Mutating a minibinder against UPF0179 protein GKC02_05695

The target is the archaeal UPF0179 protein GKC02_05695.

Target sequence: MVIITLIGEHQAKEGEEFVYRGPLTDCRECRLKAVCFNLDPGCAYKIKGIREVKHECRIHEDGVRVVEVEKIPVQCAIASKFAIEGSMITLGESKCENISCAQYRLCHPHGMLKNSKWRVASIYGDIDCPDKMKMIKVDLE

Starting binder sequence: NSKEVREVYREVKRLNGSDYKKAKRLVIRLAKKHGLSFKKALKEVYENGPGAQSPAEVMEDVVIRIFQILEARKKAAENQ

Modelled complex:
């Protein structure tokens, strides 16, 4: 299912994936919000097409571009004890502060909604955690 | 060095969505202080990063990239 939305010019690339964080305070008075706010906060999307239409944006310095997106599973790392296919989990904040970790954004995805509930759709396996935590890469729906 | 970068990361994260210009200024200053190119780090994040929706989230990832560069420099110096 393809949805029309707006995304920052620098990030408007076919195949690019992002998590929609929801409306921002600075956008409450924006005339384009009906197009920008048509996604589900905390959900992940993939850019399938890029259109020629651009608009100025208070948040994105080089403006926003009209794109076509599809919803995809949220990909992240969760503690192995919760990685049970088909189960429901509640997302919490990771306490890890190792910001140089190559796997950091699997454990700390952008736009993650605190206390949101998800179904574990797919299990991919262990990630290489430098702190030797037992973390499993999964898809959440 | 690592404490400073973590403090900048926390402040950028706190500003996320509310004061993008201040977040960007902090990251530019951090890069300059350590002799790093803000533009190059930003380009690498846009090209190879995890995808972020807002410019403030991009700044978070630029701080992470700066930290990675500084950690790599420290490791190289220790092997000299």
């Amino acid at each position: 299912m393809v949805i029309i939305t707006l995304i920052g010019e620098h990030q408007a690339k076919e195949g690019e994936e992002f998590v929609y964080r929801g409306p921002l305070t600075d956008c409450r008075e924006c005339r384009l919000k009906a197009v920008c706010f048509n996604l589900d906060p905390g959900c992940a999307y993939k850019i399938k097409g890029i259109r020629e239409v651009k608009h100025e944006c208070r948040i994105h310095e080089d403006g926003v571009r009209v794109v076509e997106v599809e919803k995809i599973p949220v990909q992240c790392a969760i503690a192995s004890k919760f990685a049970i296919e088909g189960s429901m989990i509640t997302l919490g904040e990771s306490k890890c502060e190792n910001i140089s970790c190559a796997q950091y954004r699997l454990c700390h995805p952008h736009g993650m909604l605190k206390n949101s509930k998800w179904r574990v759709a797919s299990i991919y396996g262990d990630i290489d955690c430098p702190d030797k935590m037992k973390m499993i890469k999964v898809d959440l729906e | 060095n690592s404490k400073e970068v973590r403090e900048v990361y926390r402040e950028v994260k706190r500003l996320n969505g509310s004061d993008y210009k201040k977040a960007k200024r902090l990251v530019i200053r951090l890069a300059k202080k350590h002799g790093l190119s803000f533009k190059k780090a930003l380009k690498e994040v846009y090209e190879n990063g995890p995808g972020a929706q807002s410019p403030a989230e991009v700044m978070e990832d630029v701080v992470i990239r700066i930290f990675q560069i500084l950690e790599a420099r420290k490791k190289a110096a220790e092997n000299q």

All structures and binding changes here come from computational predictions of each variant's interface, not from measurement.

The I64F change seems to hurt predicted binding. In the starting design, I64 on binder helix 4 rests against target I99 and Y104. With phenylalanine, the binder cannot be placed reliably, perhaps because the ring is too bulky. The starting design remains the running best.

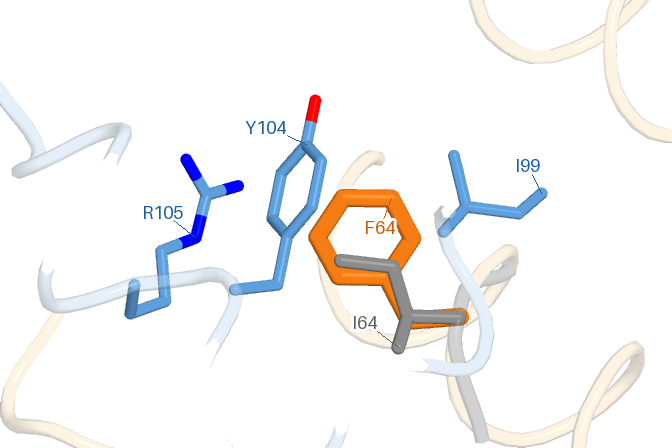
I64F beside target I99, Y104 and R105, with the old side chain gray, the new one orange and target residues blue. Each close-up shows one of several predicted models, with close polar atoms joined by dashes; the discussion ignores those that don't recur across predictions.

With D61F, the binder is predicted to bind about as before. On helix 4, aspartate forms a salt bridge with target R105 and a hydrogen bond with target H110. Phenylalanine packs against both instead, which may compensate. The running best keeps D61.

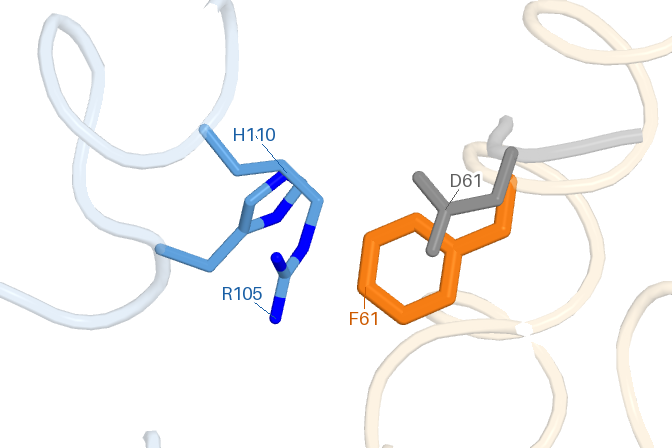
D61F beside target R105 and H110.

E57V, when placed in the running best, leaves modelled binding about where it was. This helix 4 position trades its salt bridge with target R21 for simple packing and releases target H110. The charge appears dispensable in this background, but valine is not adopted.

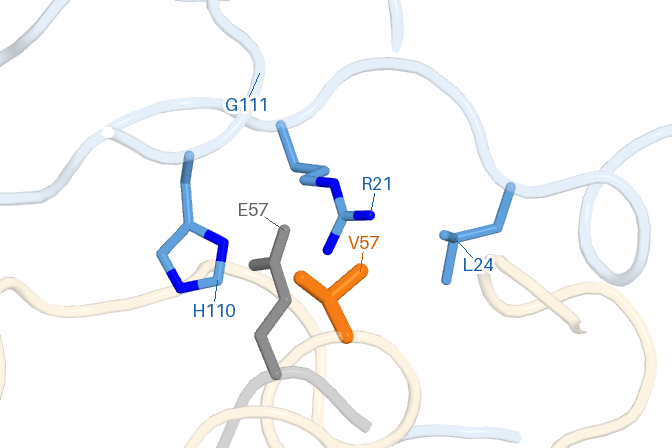
E57V with target R21, L24, H110 and G111.

Looking at S18Y, the computed verdict is neutral. This loop serine only grazes target D26, and tyrosine merely brushes target T25 and D26.

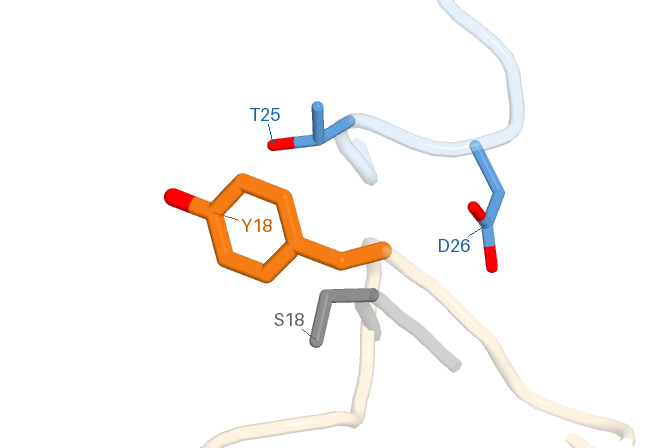
S18Y near target T25 and D26.

Here is what S18R does: it leaves predicted affinity essentially unchanged. Arginine could pair with the acidic target D26 but hardly reaches it, suggesting a peripheral position. S18 stays.

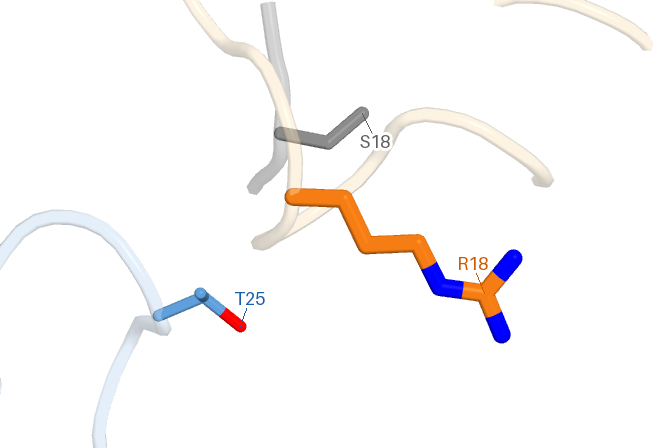
S18R near target T25.

Should Q53D be made, recognition of the target is expected to continue unaltered. The loop glutamine lies against target Y20. Aspartate adds packing with target F18 and R21, plus backbone-mediated hydrogen bonds with target R21 and H60. The cost of shielding a charge from water may cancel these gains, and Q53 stays.

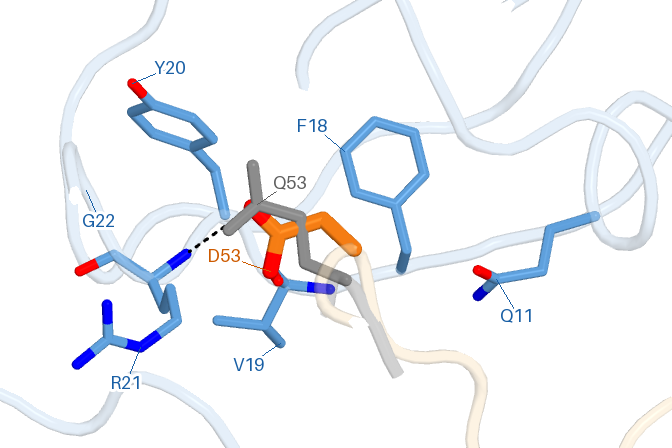
Q53D among target Q11, F18, V19, Y20, R21 and G22.

The R6A change seems to do nothing to predicted binding and is set aside. On helix 1, arginine only skims target E97 and I99. Alanine stays marginally in touch with I99, while binder I64 loses its contact there.

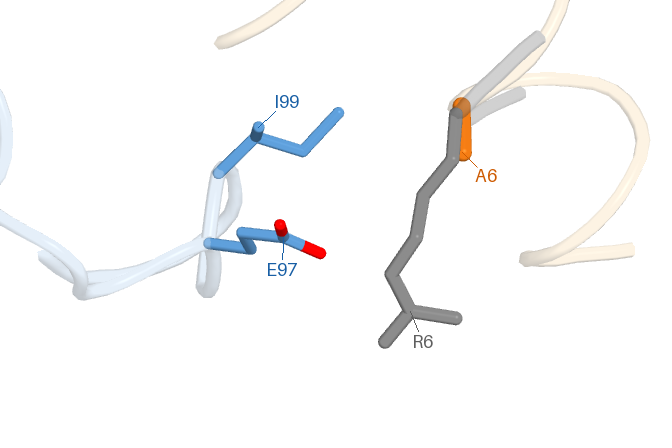
R6A near target E97 and I99.

G51K+D61L+F67H makes the binder bind worse in the model, and no dependable complex emerges. Loop residue G51 had little contact, but on helix 4, D61 held target R105 and H110, and F67 covered target I99 and S100. No single mutation can be blamed, and none is kept.

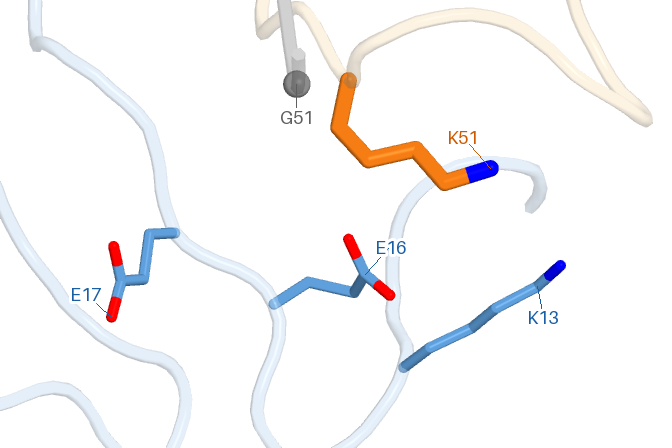
G51K near target K13, E16 and E17.

R6L, when placed in the running best, shifts predicted binding favorably. Leucine settles against target I99, which both arginine and alanine scarcely reach. A nonpolar side chain of sufficient length probably suits this hydrophobic spot. The running best now carries L6.

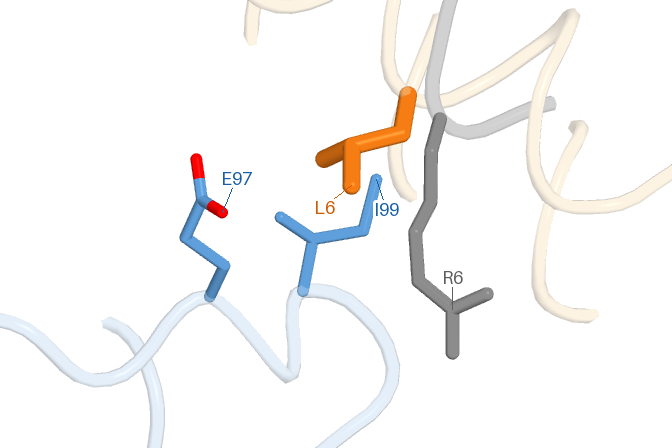
R6L near target E97 and I99.

For P55F+E60Y+Q68N, all on helix 4, the computed verdict is strongly unfavorable. F55 keeps proline's contact with target I59 but exchanges target H60 for E61. Y60 cannot preserve the salt bridge to target R105, and binder D61 stops packing against target H110. Position 68 only brushes target S100 either way. The lost charge pair and proline are both plausible causes, and the set is dropped.

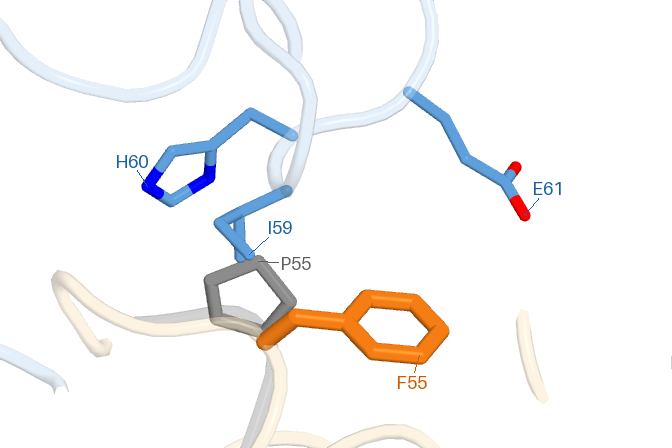
P55F beside target I59, H60 and E61.

Here is what P50T does: it raises predicted affinity. This loop position shifts its packing from target R105 to Q11. Nearby, binder G51 gains a backbone-to-backbone hydrogen bond with target V19, and binder S54 meets target L24. Removing proline's rigid ring may let the loop settle along the target strand. T50 joins L6 in the running best.

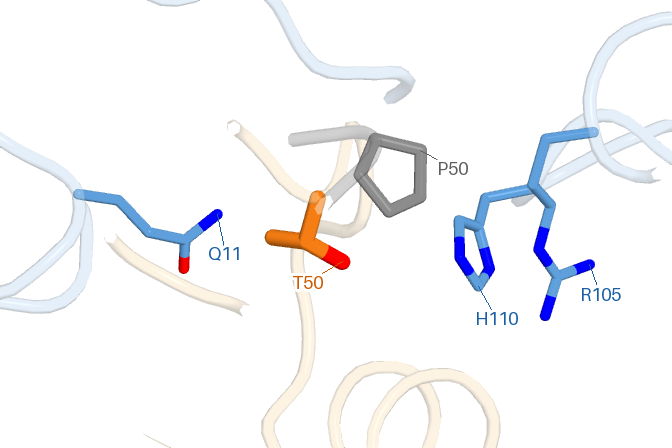
P50T with target Q11, R105 and H110.

Should G17D be made, modelled recognition will stay much the same. The loop glycine has only glancing contacts, whereas aspartate forms a salt bridge with target R21 and a backbone hydrogen bond to target T25. The contacts do not explain the lack of benefit, and G17 stays.

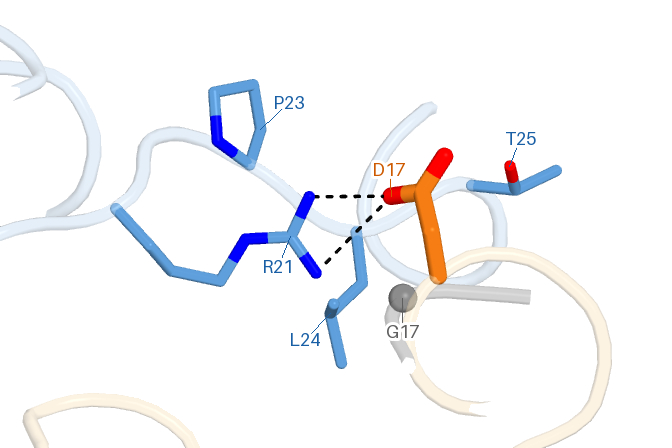
G17D with target R21, P23, L24 and T25.

The R10K change seems to make no difference to predicted binding. Either side chain reaches from helix 1 to form a salt bridge with target E97, so positive charge may be all that is needed. R10 is retained.

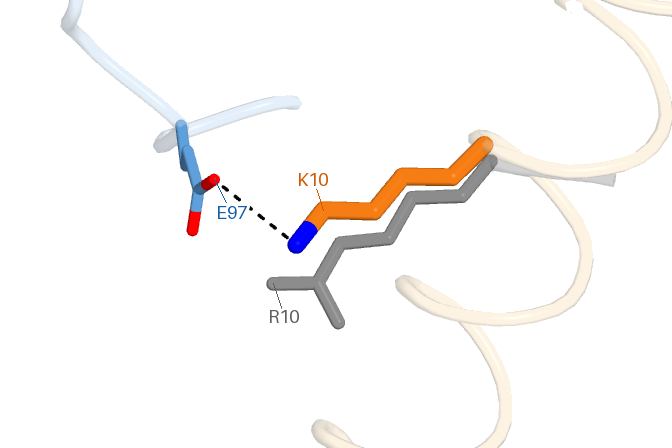
R10K beside target E97.

With P55D, the binder is expected to bind worse. Proline, at the start of helix 4, sits against target I59 and H60. Aspartate hydrogen bonds to the backbone of target E61 but gives up I59, and the preceding binder loop loses packing with target F18 and L24. Proline's compact, nonpolar ring probably helps position this segment, and it stays.

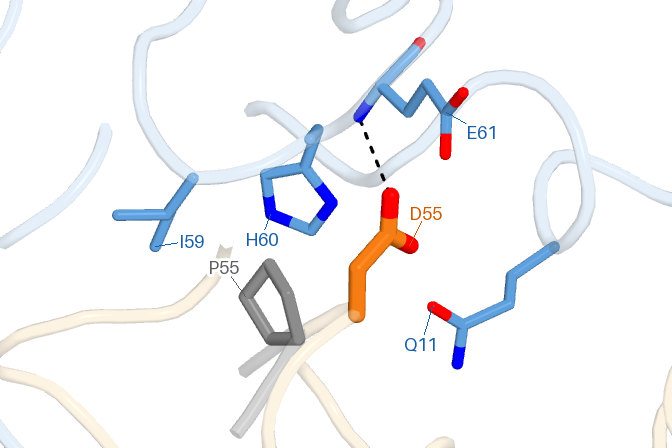
P55D with target Q11, I59, H60 and E61.

G51Y, when placed in the running best, shifts computed binding unfavorably. The backbone bond to target V19 survives and tyrosine leans on target E17, but binder T50 loses target Q11. The loop may need glycine's small size or flexibility, and G51 remains.

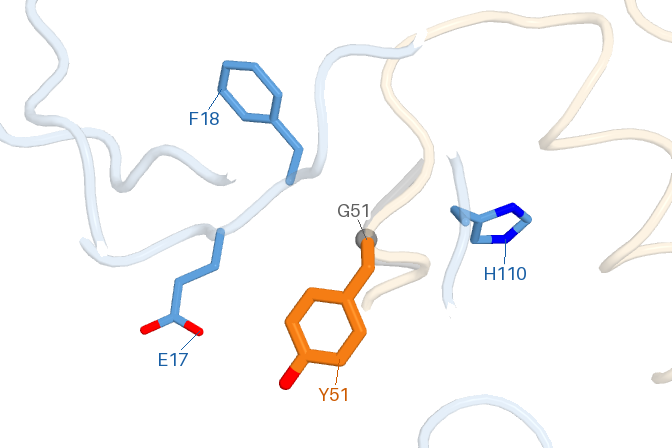
G51Y with target E17, F18 and H110.

Looking at L6F+T50H+G51N, the predicted verdict is strongly unfavorable. F6 touches target E97 and I99 as leucine did, and N51 preserves the bond to target V19, but H50 leaves target Q11. Binder R10 also loses its salt bridge with target E97, and binder Y46 its backbone bond to target K13. The damage cannot be assigned to one mutation, and all are discarded.

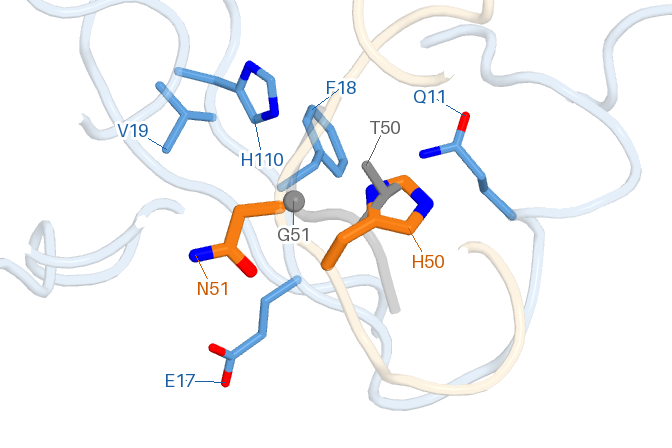
T50H+G51N with target Q11, E17, F18, V19 and H110.

Here is what E57L does: it sharply lowers predicted affinity, so it is rejected. In the running best, glutamate lies against target R21 and H110 and hydrogen bonds to the backbone of target G111. Leucine retains only R21, and binder T50 loses target Q11. Since nonpolar valine was tolerated earlier, the cause may be leucine's shape or a greater need for polarity here after P50T.

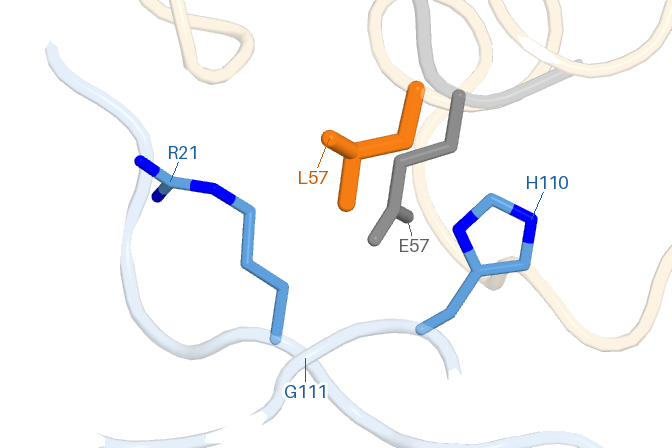
E57L with target R21, H110 and G111.

Should K39E+S54R+E57D be made, recognition of the target is predicted to improve. In the loop, R54 keeps serine's contact with target L24, adds target R21 and hydrogen bonds to the target backbone at G22 and P23. D57 gives up target H110 and G111 but forms a salt bridge with target R21, possibly offsetting repulsion between the two arginines. Binder N16 also gains hydrogen bonds to R21, while position 39 on helix 3 has no lasting contact either way. The mutations share the credit and enter the running best together.

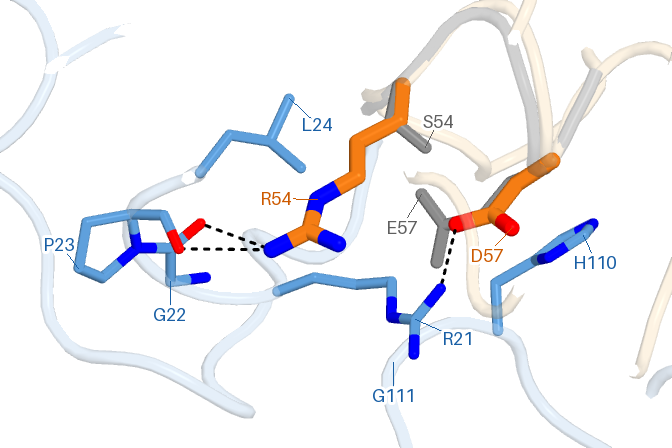
S54R+E57D with target R21, G22, P23, L24, H110 and G111.

The best design overall carries R6L+K39E+P50T+S54R+E57D. Its interface is confidently modelled, and it is predicted to bind far better than the start.

Final binder sequence: NSKEVLEVYREVKRLNGSDYKKAKRLVIRLAKKHGLSFEKALKEVYENGTGAQRPADVMEDVVIRIFQILEARKKAAENQ

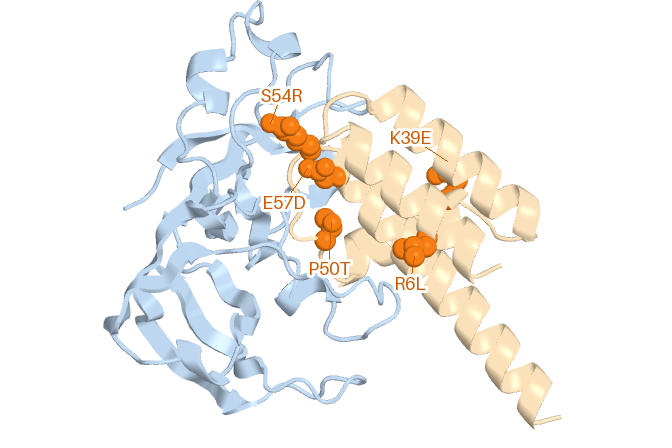
The final complex, with the target pale blue, the binder pale orange and side chains that differ from the start as orange spheres.

The predictions favor a binder that surrounds target I99 with nonpolar surface from L6, Y9, I64 and F67. They also favor complementary charges: arginine or lysine at binder position 10 for target E97, binder K24 for target E61, binder D57 for target R21, and binder E60 and D61 for target R105, although phenylalanine is tolerated at 61. Binder Y46 packs against target H10 and Q11. The segment after it does best with threonine at 50, glycine at 51 against target V19, proline at 55 against target I59 and H60, and arginine at 54, tested only alongside D57 and E39.

The predictions argue against aromatic bulk at binder positions 51 and 64, aspartate in place of P55, and leucine at 57. Extra contacts alone are a poor guide, since those added at binder positions 17 and 53 bring no computed gain.